# Side-chain replacements at a nanobody interface with a DUF4258 protein

An isoleucine in a glycine-rich loop marked the binding site on the target, a DUF4258 domain-containing protein from Chryseobacterium. The binder was a nanobody, and both chains were numbered sequentially rather than by an antibody scheme. All structures and binding effects described here were computed, not measured.

Target sequence: MFYLIFAKRFNSYEWKKYPQKRKYYLRSILKGGLIIGKQAEEVEQMLGRNESCSQMKNRWTYALNTDIKTHKKYFLAVYFENDTVIMVRKEFKTIL

Starting nanobody: EVQLVESGGGLVQPGGSLTLSCAASGFTVSSHRMAWYRQAPGKKRELVAGINKDGSTYYMDSVKGRFTISRDNAKNSVYLQMNSLRAEDTAVYYCATLKIVRLGDDEVKLTKILWGQGTLVTVSS

The predicted pose of the binder on its target:
């Protein structure tokens, strides 16, 4: 029996403590819909506090990897409406 | 016409068990993500348990090991088995179907939640 990294169960401790390992959970979160439809309180318990410097109540971000070669900093964006996750998206900003 | 009708709520003592049922019409439950939500008086509606199209399940932490979501495709129904009930489980329980859309590999969006009417569960000491 083989084990694929894509079958990894979500681990909140690992997500919170090791941002460099978050990429292994993206399939569960995006394709698997792990957090879509959940309440903000549960998302905070799973993913930790919003890491954005912005005080936007309806958008939380979580650092992913930085691609030094292309100068892109990736993050996971979680969008809320009435405390419910209505969209989750992998986004990036270009860094100089 | 799409409908969700919950049943099975009632009064139960702490430590007791109940089975909630959700009969669906107008769509096939196996084709959709189905979920149970609950709302206690004065509180926000919260996700309790869900079952994906592929049959995989997920639960809020406080109900793991006590509650089991399941479905019966022949009866087009979804169930919530609730064991070891506690006073804090007192709420109106809602069956829901969630319509989600995936936009490429990098985006998932919730486009609609359809709700049932709810069934009251009271856990009284």
């Amino acid at each position: 029996m083989f084990y694929l990294i894509f079958a990894k169960r979500f681990n909140s401790y690992e997500w919170k403590k090791y941002p460099q390992k978050r990429k292994y959970y993206l399939r569960s979160i995006l394709k698997g819909g792990l957090i879509i439809g959940k309440q903000a309180e549960e998302v905070e318990q799973m993913l930790g506090r919003n890491e954005s410097c912005s005080q936007m109540k309806n958008r939380w971000t979580y650092a992913l990897n930085t691609d030094i070669k292309t100068h892109k900093k990736y993050f996971l964006a979680v969008y809320f409406e009435n405390d419910t996750v209505i969209m989750v998206r992998k986004e990036f900003k270009t860094i100089l | 016409e799409v409908q969700l009708v919950e049943s099975g709520g009632g009064l139960v003592q702490p430590g007791g068990s109940l089975t909630l049922s959700c009969a669906a019409s107008g769509f096939t439950v196996s084709s959709h993500r189905m979920a149970w939500y609950r709302q206690a008086p004065g509180k926000k509606r919260e996700l309790v348990a869900g079952i994906n199209k592929d049959g995989s399940t997920y639960y809020m932490d406080s109900v793991k090991g006590r509650f089991t979501i399941s479905r019966d495709n022949a009866k087009n129904s979804v169930y919530l088995q609730m064991n070891s009930l506690r006073a804090e489980d007192t709420a109106v329980y809602y069956c829901a179907t969630l319509k989600i859309v995936r936009l490429g590999d990098d985006e998932v969006k919730l486009t609609k939640i359809l709700w049932g009417q709810g069934t009251l569960v009271t856990v009284s000491s």

In the starting model, the binder's CDR3 loop lay along a target strand, with Asp106, Val108 and Leu110 making backbone hydrogen bonds to target Lys90, Val88 and Ile86, respectively. Binder Ile100 and Leu110 rested against the loop isoleucine, target Ile36. Each mutant was made from, and compared with, the best design so far, termed the baseline. Below, residues belong to the binder unless assigned to the target.

## CDR3 and the neighbouring loops

In Y58W+L98P+L110Y, the original Tyr58 and Leu98 had grazed target Lys38 and Gly37, respectively, while Leu110 had rested on target Ile36 and Ile86. Predicted affinity diminished greatly versus the baseline. No reliable binding pose emerged. Tyrosine may have been too bulky for position 110, although the replacements were not separated.

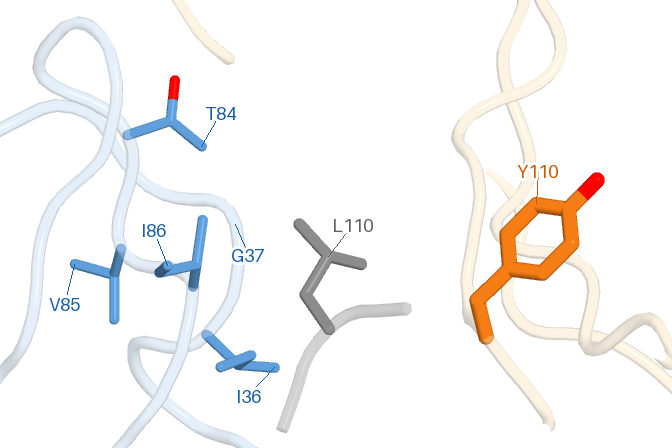
L110Y laid onto the earlier pose near target Ile36 and Ile86, with the old side chain gray, the new one orange and target residues blue. Here and below, any dashes link polar atoms that lie close in one sampled model; the text follows the consensus of the predictions, so the two can differ.

R33Q+R102L+D105P replaced Arg33, hydrogen-bonded to the backbone of target Gly32 and Gly33, and Arg102 and Asp105, which held target Lys31 by its backbone and its charge, respectively. For this mutant, the predicted strength of binding persisted. Gln33 bonded to the backbone of target Ile36, Leu102 lay against target Lys31, and Pro105 brushed target Leu30. The salt bridge thus appeared dispensable.

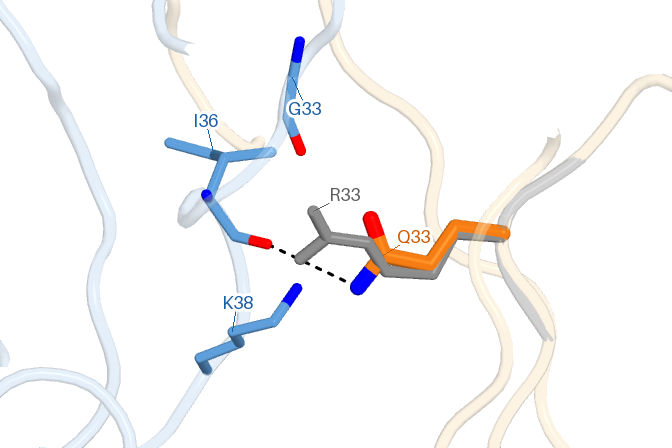
R33Q near target Gly33, Ile36 and Lys38, with the old binder laid onto the new pose.

R33L+E107D+V108W altered Arg33 at the target's glycine pair, Glu107 on target Met87 and Arg89, and Val108 on target Leu30 and Val88. The mutant was predicted to bind far more loosely than the baseline. It could not be placed with confidence. Tryptophan may have crowded the strand pairing, or the shorter aspartate may have missed the salt bridge to target Arg89.

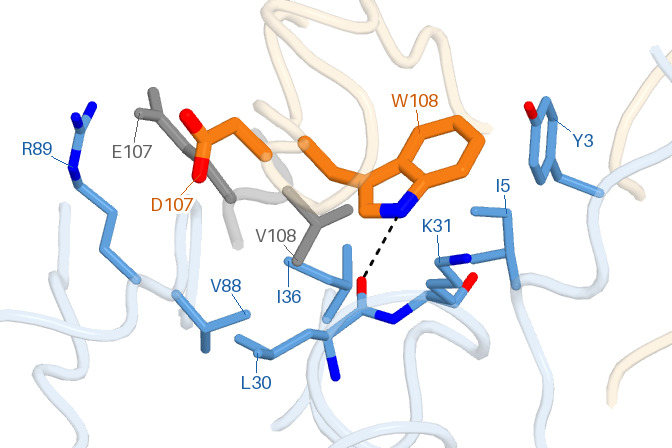
V108W and E107D with target residues including Leu30, Ile36, Val88 and Arg89.

G104S added a side chain at a CDR3 glycine that had no lasting target contact. Predicted affinity was retained from the baseline. Serine likewise made no stable contact. The salt bridge from Asp105 to target Lys31 disappeared, again suggesting that it contributed little.

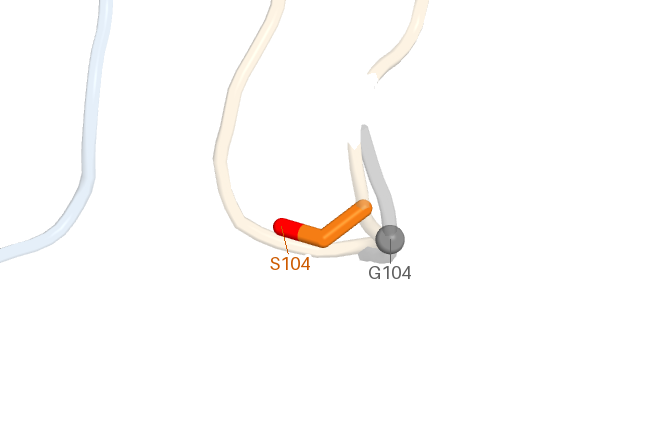
G104S, with no target residue near enough to be drawn.

R33Q alone exchanged the arginine that bonded to the backbone of target Gly32 and Gly33. The computed strength of binding held steady. Gln33 again reached the backbone of target Ile36, while framework Lys44 lost its packing and salt bridge with target Asp83. A neutral hydrogen-bond donor apparently served as well as a charged one.

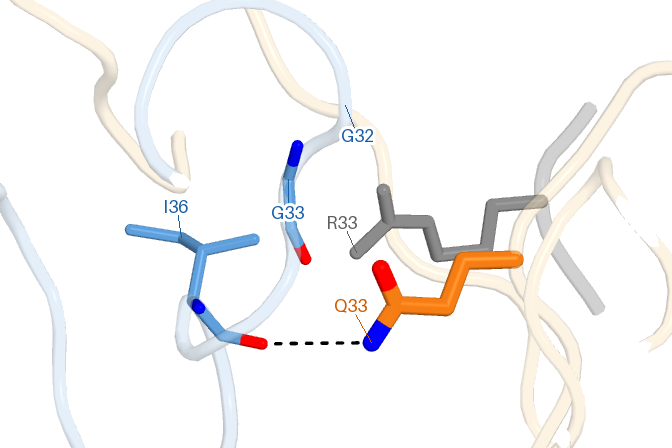
R33Q beside target Gly32, Gly33 and Ile36.

K109M replaced a lysine lying against target Met87. The mutant was predicted to be on par with the baseline. Methionine kept that contact, although packing lapsed between Ile100 and target Ile36 and between Arg102 and target Lys31. The lysine had probably contributed through its aliphatic stem rather than its charge.

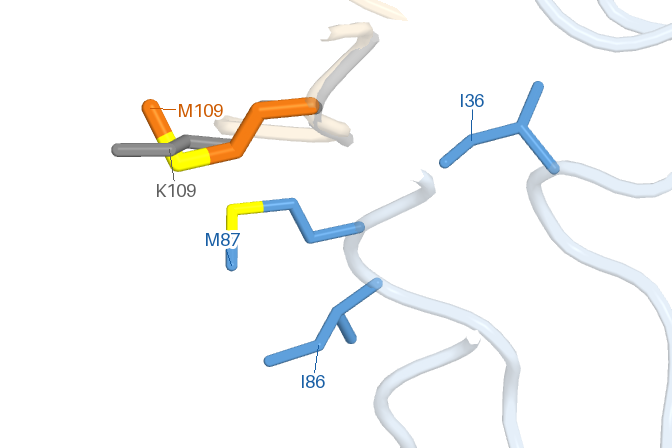
K109M beside target Ile36, Ile86 and Met87.

L110S put a small polar residue in place of the leucine on target Ile36 and Ile86. Predicted affinity fell sharply versus the baseline. No dependable pose was found. Since serine could in principle make the same backbone hydrogen bonds, this single replacement suggested that strand pairing needed hydrophobic cover over the target isoleucines.

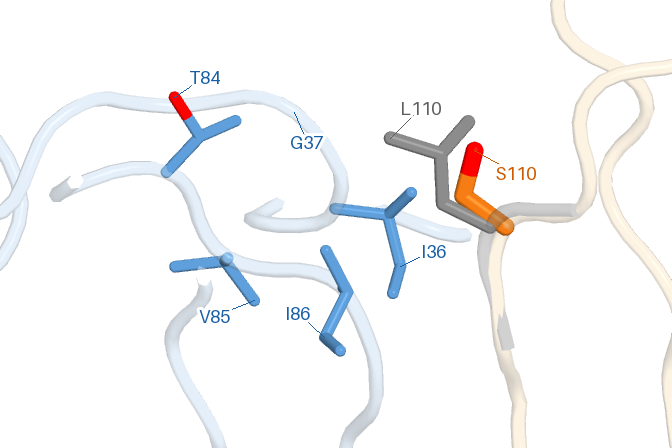
L110S with target Ile36, Gly37 and Thr84 to Ile86.

R102L+D106A+L110I changed Arg102 at target Lys31, Asp106 at target Lys90, and Leu110 at the target isoleucines. For this mutant, the modelled strength of binding persisted. Ile110 reproduced the leucine's contacts, Ala106 kept only the backbone pairing, and Leu102 kept only the packing. Val108 gained target Ile36, and Asp105 lost its salt bridge. Position 110 seemed to accept another aliphatic residue of equal size.

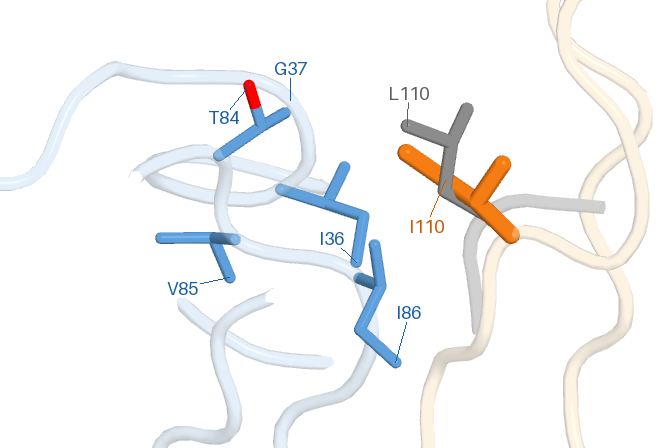
L110I with target Ile36, Gly37 and Thr84 to Ile86.

## The CDR2 flank and the paired strand

Y58N replaced the CDR2 tyrosine that skimmed target Lys38. The mutant was predicted to bind more tightly and became the baseline. Asn58 only grazed target Leu34, but Asn52 gained a hydrogen bond to the backbone of target Gly32, while the Asp105 salt bridge was lost. Removing the ring may have let CDR2 settle more favorably against the target loop.

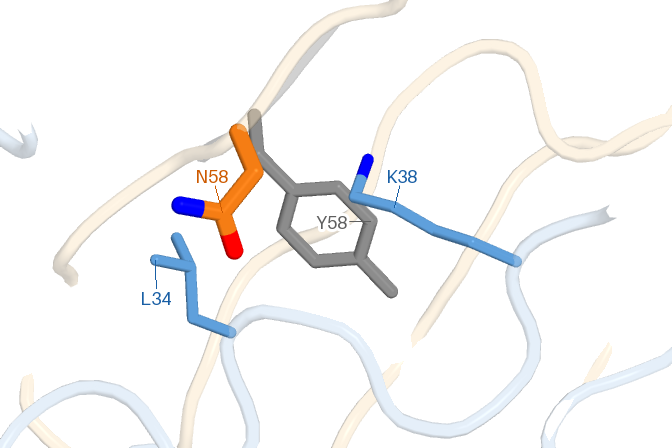
Y58N near target Leu34 and Lys38.

In I100F+D105I+D106V, Ile100 and Asp105 had lightly touched target Ile36 and Leu30, respectively, and Asp106 had paired with target Lys90. Predicted affinity diminished greatly versus the baseline. The pose became uncertain, leaving no contacts to interpret. A bulky ring at position 100, or consecutive β-branched residues at 105 and 106, could have distorted CDR3.

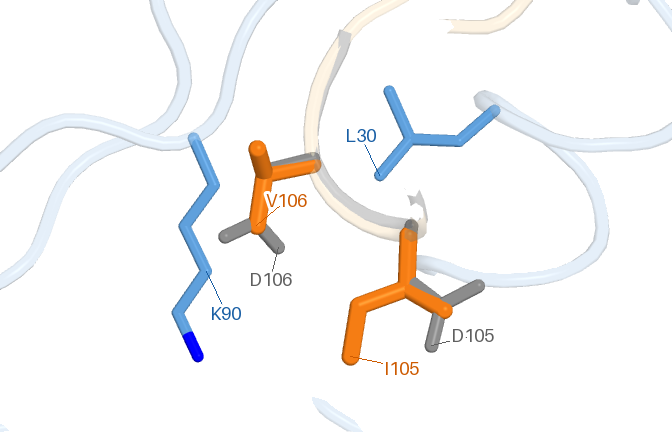
D106V and D105I near target Leu30 and Lys90.

Y59R+I100L+K109F replaced Tyr59 and Ile100, in marginal contact with target Lys38 and Ile36, respectively, and Lys109, which lay on target Met87. The predicted strength of binding shrank markedly. Yet the Arg59 backbone bonded to target Gln39, Leu100 and Phe109 leaned on target Ile36 and Met87, and the Asp105 salt bridge returned. These contacts did not explain the loss.

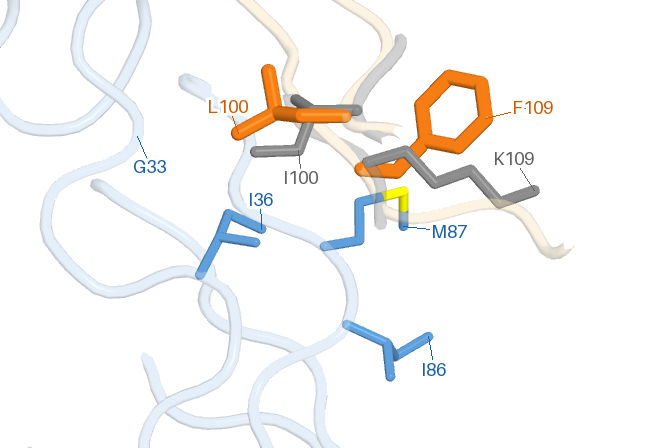
K109F and I100L with target Gly33, Ile36, Ile86 and Met87.

N58F+E107V+L110M changed Asn58 at the edge of target Leu34, Glu107 in its salt bridge with target Arg89, and Leu110 on the target isoleucines. Binding was predicted to be looser than in the baseline. The pose shifted: Phe58 met target Gln39 and Thr84, Val107 kept its packing without the bridge, and Met110 added target Gly37. Leu47 and Tyr59 gained contacts, whereas Arg33, Tyr37 and Lys44 lost polar ones. The missing charge pair at position 107 was one plausible cost.

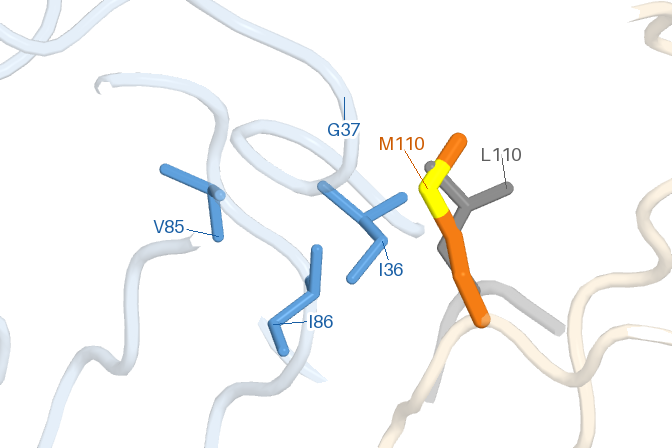
L110M with target Ile36, Gly37, Val85 and Ile86.

## The periphery of the interface

H32N+K53P+K112P replaced a residue in each CDR, none in sustained contact with the target. Predicted affinity improved, and the mutant became the baseline. The new residues also stayed off the target, but the pose moved. Asp105 regained target Lys31, while the links from Arg33, Tyr37 and Lys44 to target Gly33, Gly37 and Asp83, respectively, were lost. The contacts gave no clear explanation, though the prolines may have stiffened the loops.

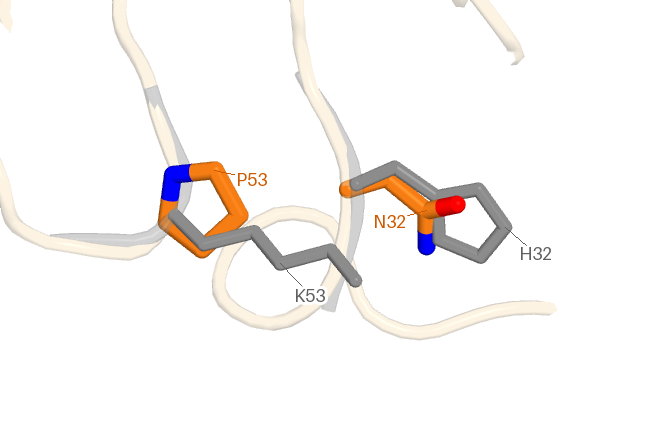
H32N and K53P, with the old binder laid onto the new pose and no target residue close enough to be drawn.

In N52A+K109R+T111I, Asn52 had by then only brushed target Gly37, Lys109 had rested on target Met87, and Thr111 had lacked a stable contact. The predicted strength of binding grew, and all three replacements entered the baseline. Ala52 and Ile111 made no lasting contact, and Arg109 kept target Met87 despite nearing the like charge of target Arg89. Glu46, Leu47 and the Tyr59 backbone gained target Asn82, Thr84 and Gln39, respectively, suggesting an indirect benefit through better seating of the framework and CDR2.

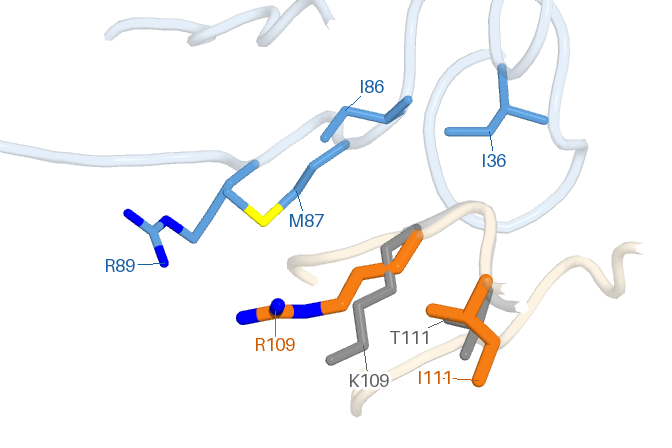
K109R and T111I with target Ile36, Ile86, Met87 and Arg89.

## CDR3 at the target helix and strand

D106Q replaced the aspartate that lay against target Lys90 and paired with its backbone. The mutant was predicted to be on par with the baseline. Glutamine preserved both interactions, although Asp105 released target Lys31. A negative charge at position 106 therefore seemed unnecessary.

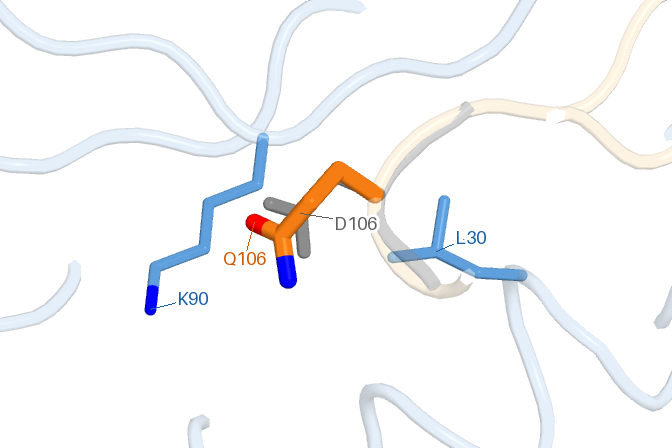
D106Q near target Leu30 and Lys90.

V108I enlarged the valine seated among target Leu30, Ile36 and Val88. Predicted affinity was retained from the baseline. Isoleucine touched the same residues and kept the backbone pairing with target Val88. This hydrophobic patch apparently had room for an extra carbon but did not reward it.

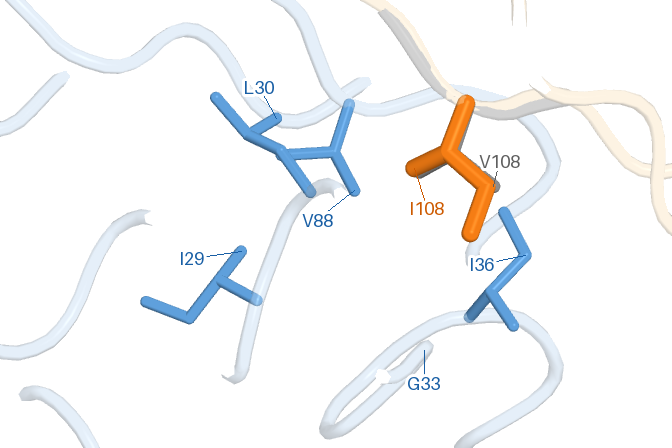
V108I with target residues including Leu30, Ile36 and Val88.

D105W+D106Q+E107W replaced the acidic run that engaged target Lys31, Lys90 and Arg89. For this mutant, the computed strength of binding shrank. Trp105 lay against target Arg27, Gln106 kept only its backbone pairing, and Trp107 touched target Arg89 but left target Met87. The salt bridges were gone. Because D106Q and the loss of the Asp105 bridge had each been tolerated, suspicion fell on removing Glu107 or adding tryptophan bulk.

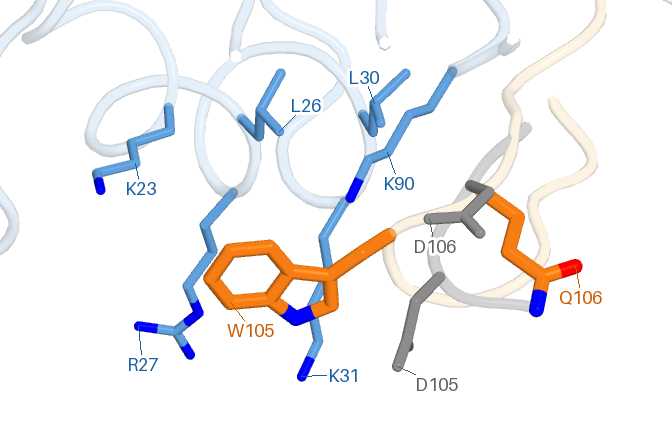
D105W and D106Q with target residues including Arg27, Lys31 and Lys90.

R33N+R102D+D105W changed Arg33, by then only skimming target Ile36 and Gly37, and Arg102 and Asp105, both on target Lys31. Binding was predicted to be far looser than in the baseline. Asn33 and Trp105 made no lasting contact, and Asp102 traded the hydrogen bond to the backbone of target Lys31 for a salt bridge. Asp54 paired with target Lys38, but Glu46 and Leu47 lost target Asn82 and Glu81, respectively. The new charge pairs perhaps could not offset a disturbed framework contact.

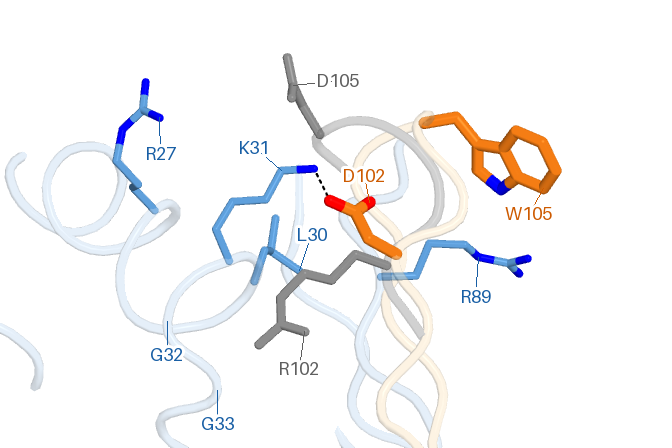
R102D and D105W with target residues including Arg27, Leu30 and Lys31.

## CDR2 at target Gln39 and Thr84

N58R replaced an asparagine that now sat against target Gln39 and Thr84 and hydrogen-bonded to the latter. Predicted affinity diminished versus the baseline. Arginine kept target Gln39 and bonded to the backbone of target Gly37, but lost target Thr84. A short polar side chain probably fitted better, consistent with the earlier advantage of asparagine over tyrosine.

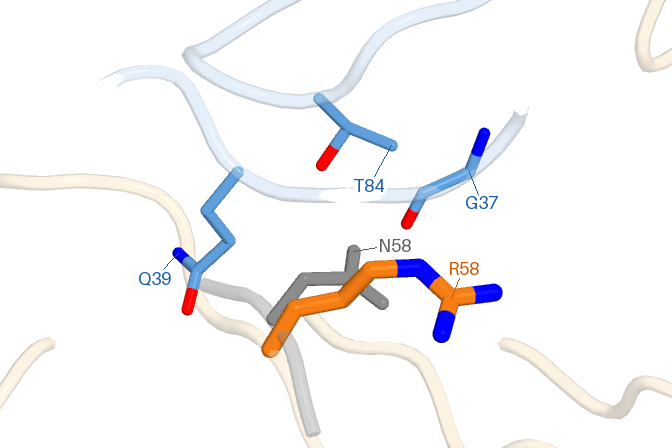
N58R with target Gly37, Gln39 and Thr84.

## The interface as a whole

The best design carried H32N+N52A+K53P+Y58N+K109R+T111I+K112P. It was predicted to bind far better than the starting nanobody, and its interface was modelled with confidence.

Final nanobody: EVQLVESGGGLVQPGGSLTLSCAASGFTVSSNRMAWYRQAPGKKRELVAGIAPDGSTNYMDSVKGRFTISRDNAKNSVYLQMNSLRAEDTAVYYCATLKIVRLGDDEVRLIPILWGQGTLVTVSS

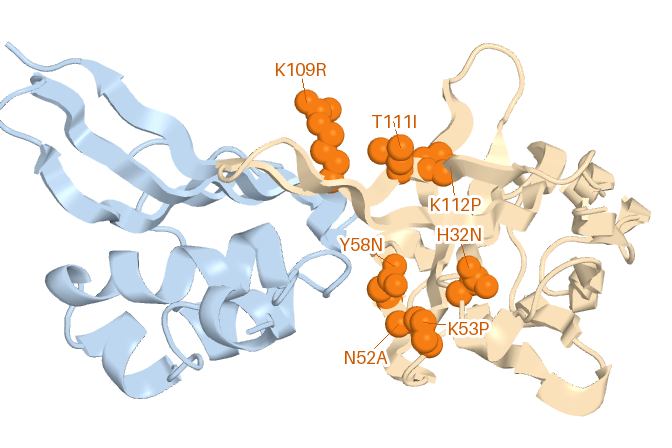
The final complex, with the target pale blue, the binder pale orange and side chains that differ from the start as orange spheres.

The predictions favored a CDR3 paired through its backbone with target Ile86, Val88 and Lys90, and presenting aliphatic side chains around target Ile36. Leucine or isoleucine suited position 110, and valine or isoleucine suited 108. Ile100 and Glu107, the latter paired with target Arg89, seemed worth keeping, since every mutant altering either fared worse, although always with other replacements present. Position 109 accepted long, flexible side chains against target Met87, while the charges at 33, 102, 105 and 106 appeared optional.

Outside CDR3, the predictions favored a short polar asparagine at position 58, with framework Glu46 and Leu47 against the target's Glu81 to Thr84 segment. They also favored grouped changes largely off the contact surface, including prolines at 53 and 112. They disfavored serine at 110 and arginine at 58 and, with less certainty because these appeared only in combinations, aromatic residues along the contacting stretch of CDR3.